# Reading a minibinder's interface with a DUF3284 protein

The surface this binder covers is built from helices and strands, with aromatic and aliphatic side chains flanked by lysines and glutamates. It belongs to a DUF3284 domain-containing protein from Bacillota. The binder, an 81-residue helical miniprotein, meets it mainly through its first helix.

Target sequence: MKVSVELNVSDKEFYDVMMKSLQEELNHVSKKKLELKEGLKYKKKSTQRKGVGSEITVHIKRLVPNELYVATFNTAIDHTTISYKIDALNESKIKVTYEEVYENVSSQNVPAWRQKMAEKQSSKKAKKMFKEIEKFILNERSK

Starting binder: NPPPGPGRALDLFQPIVAVYFLKVKIKNLVAEAPPSEDEAARKRIKREIREDLEEFELPEDLFEEALDRLLDFIDEEFDKR

All structures and binding effects here are computed, and would need experiments to confirm them. Each step mutates the binder and is compared with the baseline, the best design so far, initially the starting binder.

## L to M at position 12

Can methionine stand in for this first-helix leucine? Computed binding goes down. Both side chains rest against the target's I56 and F73, so the contacts do not explain the loss, though methionine's flexibility may cost more to restrain.

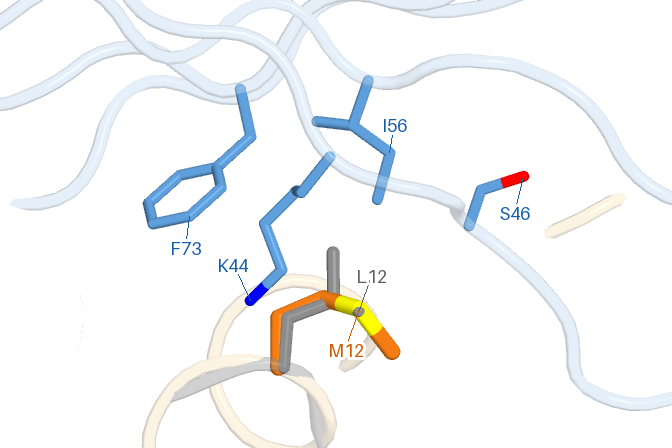
L to M at position 12 near target I56 and F73, with the old side chain gray, the new one orange and target residues blue. These views use one predicted model apiece and draw its polar contacts as dashes; the discussion ignores those that don't recur across predictions.

## P to W at position 3 and I to K at position 16

What comes of a loop tryptophan and a first-helix lysine? Computed binding falls steeply, and no reliable pose emerges. P3 has no steady partner, whereas I16 lies against the target's S21, L22 and E25. Burying a charge there is a plausible cause, though this pair cannot establish it.

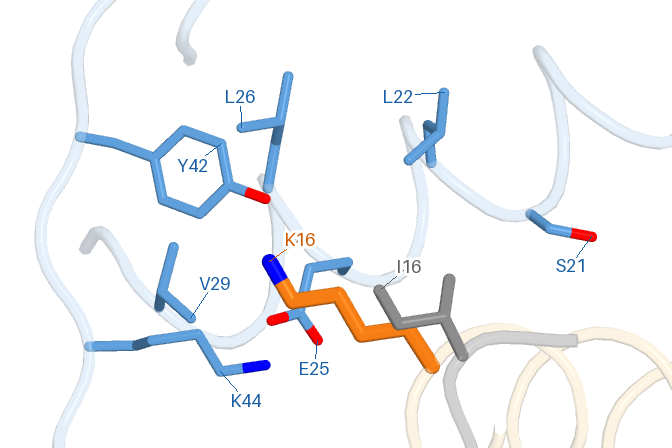
I to K at position 16, laid onto the baseline pose near target S21, L22 and E25.

## A to E at position 9

Does an acid early in the first helix make a difference? Computed binding holds about level, and the baseline stays. Alanine sits against the target's F73 and T80, while glutamate meets Q48 instead, perhaps an even trade.

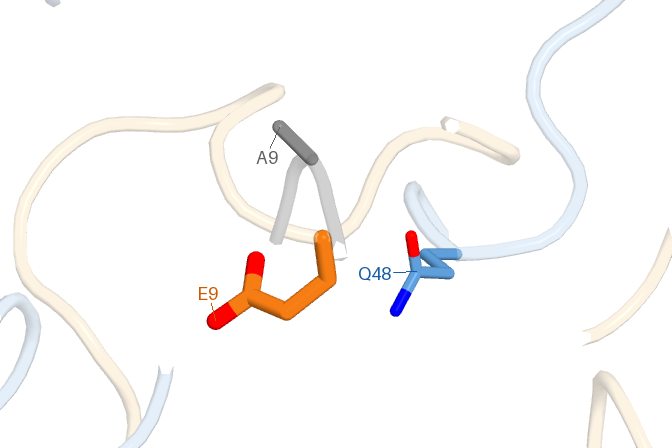
A to E at position 9 beside target Q48, with the old binder laid onto the new pose.

## R to K at position 8

What if one positive side chain replaces another next door? Computed binding is essentially unchanged, so arginine remains. Either residue forms a salt bridge with the target's D78, suggesting that the shared charge suffices.

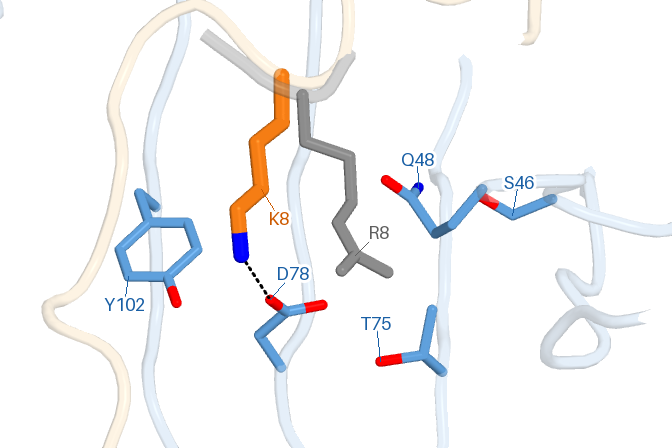
R to K at position 8, with target S46, D78 and Y102.

## P to W at position 6 and V to A at position 17

How does a larger loop residue combine with a smaller first-helix one? The pair lowers computed binding. Position 6 exchanges the target's Y102 for A118, and alanine loses valine's faint contacts with target M129 and I133. The binder's E65 also loses its hydrogen bond to target T47, although binder F13 and K23 gain packing. Either mutation could be responsible.

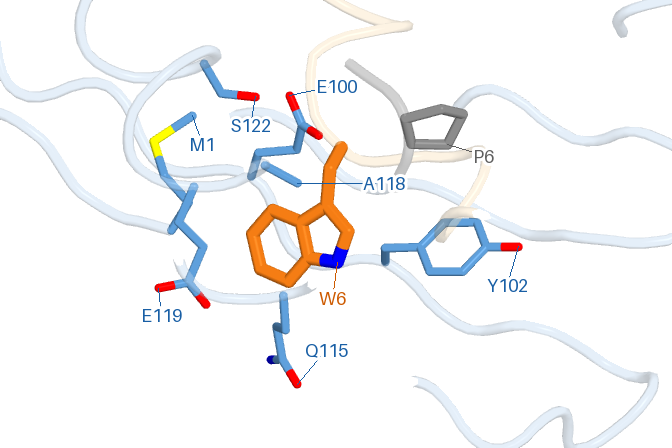
P to W at position 6, with target Y102 and A118.

## I to H at position 16 and Y to Q at position 20

Suppose neighboring turns of the first helix become more polar: what follows? Computed binding drops sharply, leaving the binder's placement uncertain. In the baseline, I16 covers the target's L22, and Y20 spreads over target K20, S21, E24 and F136. The replacements probably reproduce that packing poorly.

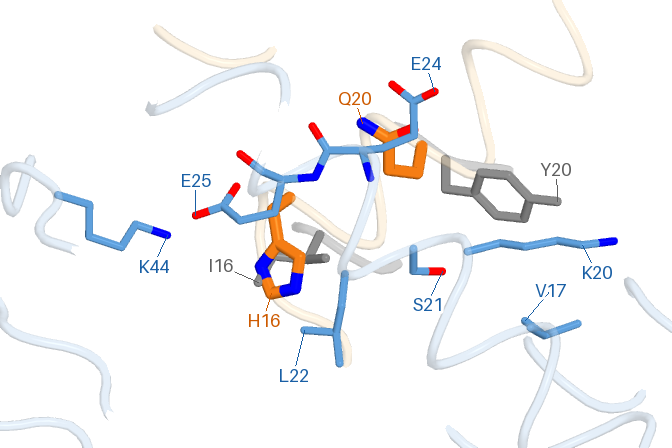
I to H at position 16 and Y to Q at position 20, laid onto the baseline pose near target S21, L22 and E24.

## P to F at position 3 and V to R at position 24

What do a loop phenylalanine and a first-helix arginine bring? Computed binding goes down. F3 only grazes the target's Q48, while R24 keeps valine's contact with target F136 and adds a salt bridge to E140. These contacts leave the decline unexplained, and show that a new salt bridge guarantees nothing.

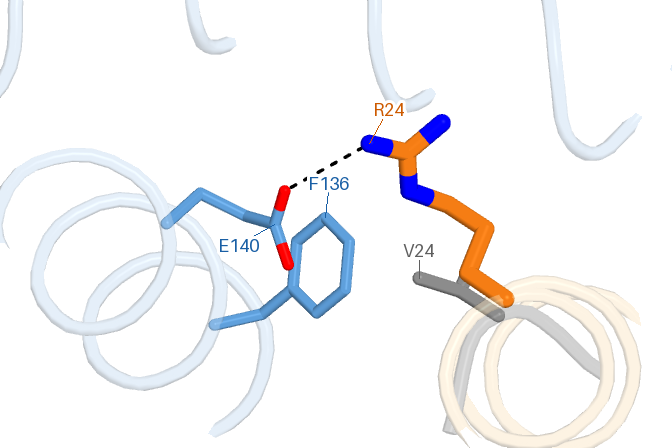
V to R at position 24, with target F136 and E140.

## E to K at position 65 and R to H at position 69

How does the third helix respond to altered charges? There is a large fall in computed binding, with no dependable pose. The baseline's E65 hydrogen-bonds to target T47, and its R69 pairs with target E25 while leaning on H28. Histidine, shorter and mostly neutral, is unlikely to preserve that pairing, but the lysine may also contribute.

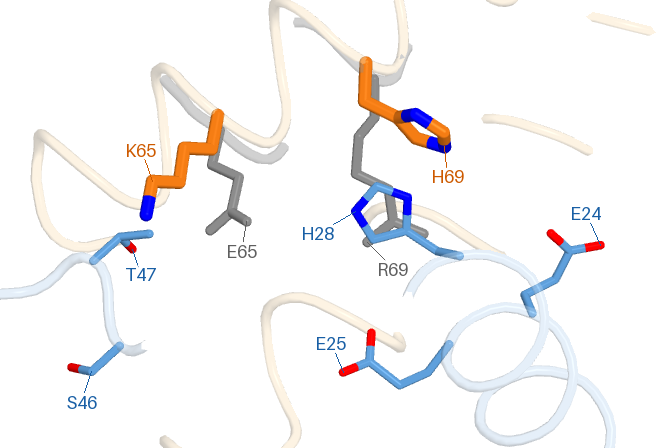
E to K at position 65 and R to H at position 69, laid onto the baseline pose near target E25, H28 and T47.

## I to K at position 16

What does this lysine do alone? It sends computed binding far down, and the pose is again unresolved. The loop tryptophan is therefore unnecessary for such a loss. Although the target's E25 offers an opposite charge, the spot beside its L22 appears to need nonpolar packing.

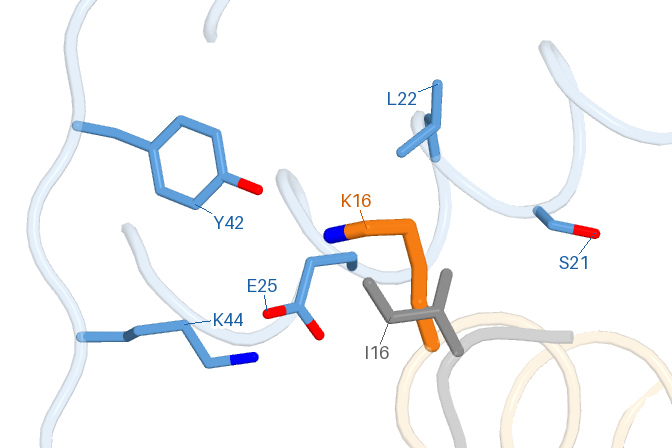
I to K at position 16, laid onto the baseline pose near target L22, E25 and K44.

## L to A at position 10 and F to R at position 21

What happens when the first helix trades leucine for alanine and phenylalanine for arginine? Computed binding plunges, and the binder sits differently. L10 nestles among the target's S122, K125, A126 and M129, but alanine just brushes M129. F21 contacts the target's V17, E132, I133 and F136, but arginine scarcely reaches E132. Lost hydrophobic packing at either site, or both, is the likely reason.

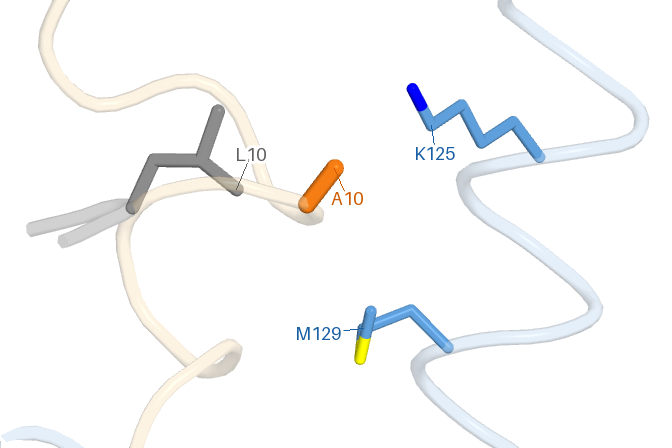
L to A at position 10 near target K125 and M129, with the old binder laid onto the new pose.

## Y to P at position 20 and E to L at position 57

How do a first-helix proline and a loop leucine fare? Computed binding goes down a long way, and no trustworthy pose remains. Proline removes Y20's ring and may distort the helix, while leucine cannot make E57's salt bridge to target K128. Their effects cannot be separated here.

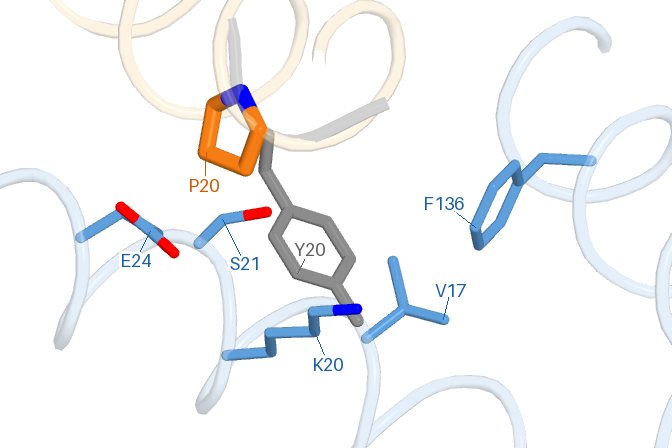
Y to P at position 20, with target K20, S21, E24 and F136.

## Q to N at position 14 and R to E at position 69

What about a shorter first-helix amide with a third-helix charge reversal? Computed binding falls heavily, with no clear placement. Q14 only skims the target's M129, whereas R69 bridges to target E25. Glutamate could repel that acid. Both steps that replace R69 fare badly, though neither isolates it.

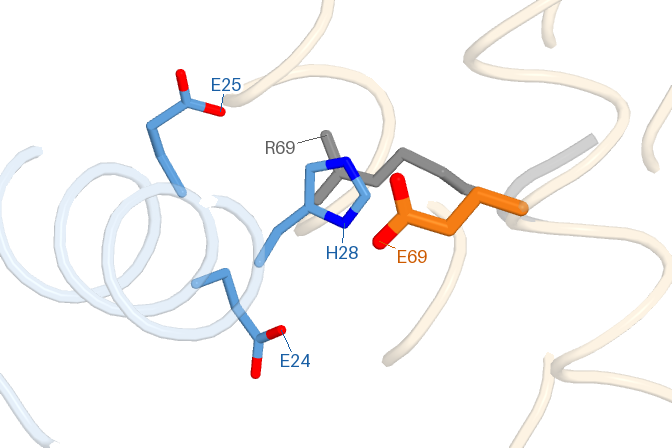
R to E at position 69, laid onto the baseline pose near target E24, E25 and H28.

## G to F at position 5 and G to L at position 7

What if the opening loop's glycines acquire bulky side chains? Computed binding declines. The glycines lie lightly by the target's E100, while F5 reaches target R114 and A118, and L7 meets target R49. The added contacts do not explain the loss; perhaps the loop needs backbone shapes that glycine adopts most easily.

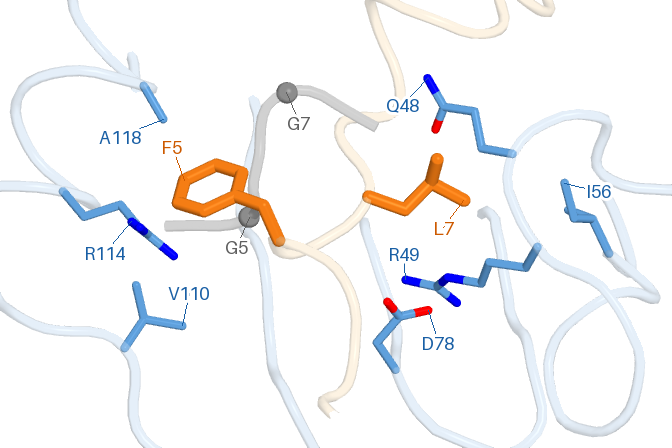
G to F at position 5 and G to L at position 7 near target R49, R114 and A118, with the old binder laid onto the new pose.

## L to H at position 10 and E to W at position 57

Can rings serve at these helix and loop positions? Computed binding goes sharply down, and the pose is uncertain. Histidine brings polarity where L10 meets the target's A126 and M129, and tryptophan cannot form a salt bridge with target K128. This fits a need for leucine, though position 10 again changes in company.

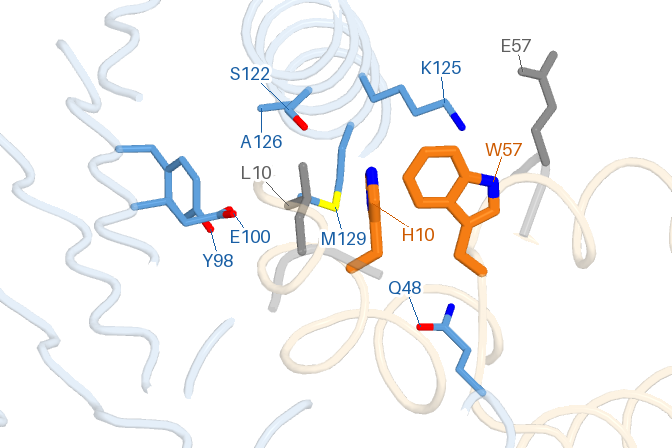
L to H at position 10 and E to W at position 57, with target K125, A126 and M129.

## D to E at position 11 and E to D at position 65

Does it matter if one acid grows and another shrinks? Computed binding goes up, and both mutations enter the baseline. In the first helix, E11 keeps the salt bridge to target K125 and now also packs against it. In the third, D65 keeps the hydrogen bond to target T47 and likewise adds packing. Elsewhere, binder K23 settles against target E24, and binder E57 trades its salt bridge with target K128 for packing. A closer fit may explain the gain, but neither mutation can take sole credit.

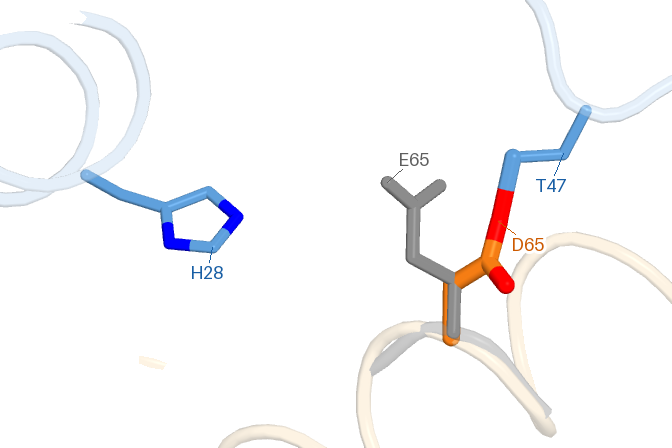
E to D at position 65, with target H28 and T47.

## P to N at position 4

What does asparagine do in place of this loop proline? It raises computed binding and is carried forward. Proline rests on the target's T75, while asparagine lightly touches S46, S54, T75 and D78. The binder's R8 gains a hydrogen bond to the backbone of target S46, so a more flexible loop may help its neighbors settle.

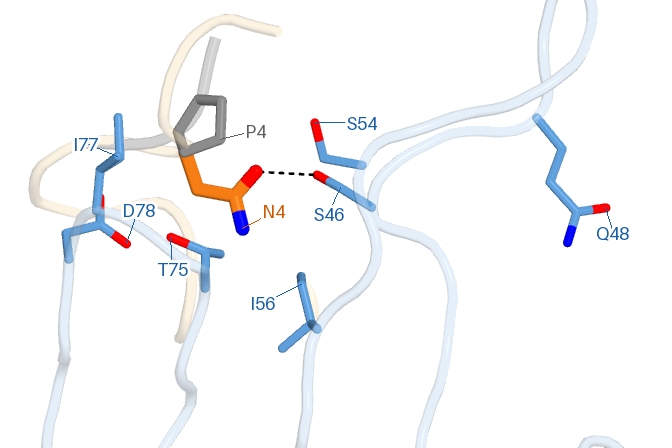
P to N at position 4, with target S46, S54, T75 and D78.

## E to K at position 64

How does reversing this third-helix charge play out? Computed binding barely moves, and the baseline keeps glutamate. E64 lies against the target's R49, whereas lysine finds no lasting partner, suggesting that this contact contributes little.

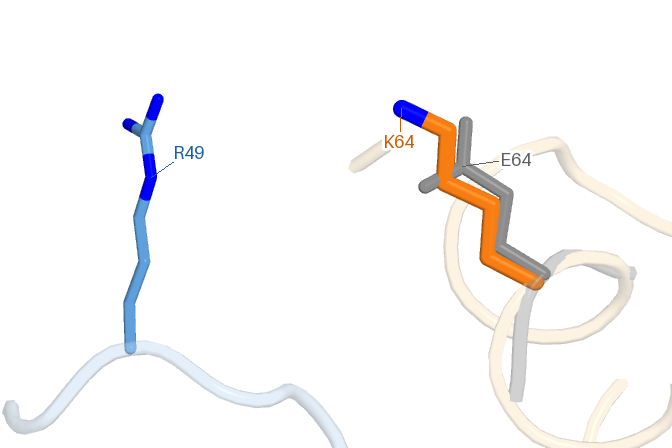
E to K at position 64, with target R49.

## The resulting design and what the target wants

The best design carries P to N at position 4, D to E at position 11 and E to D at position 65. Its computed binding is far above that of the start, and its interface is confidently predicted.

Final binder: NPPNGPGRALELFQPIVAVYFLKVKIKNLVAEAPPSEDEAARKRIKREIREDLEEFELPEDLFEDALDRLLDFIDEEFDKR

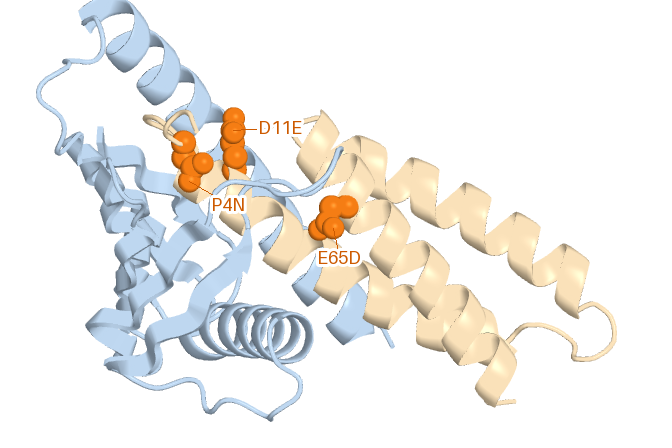
The final complex, with the target pale blue, the binder pale orange and side chains that differ from the start as orange spheres.

The predictions favor a first helix with a hydrophobic face. The clearest case is isoleucine at position 16, against the target's L22, and leucine is preferred to methionine at position 12. Paired mutations also point to leucine at position 10 and aromatic rings at positions 20 and 21, near target F136. The binder's F13 packs among target L22, Y69, Y84 and M129, but is never varied.

Around that face, the predictions favor glutamate at position 11 together with aspartate at position 65, asparagine at position 4, and probably arginine at position 69, beside target H28. Positions 8, 9 and 64 tolerate the substitutions tried. The predictions argue against lysine at position 16 and, less directly, against polar or undersized replacements for the large hydrophobic residues, proline at position 20 and added bulk in the opening loop.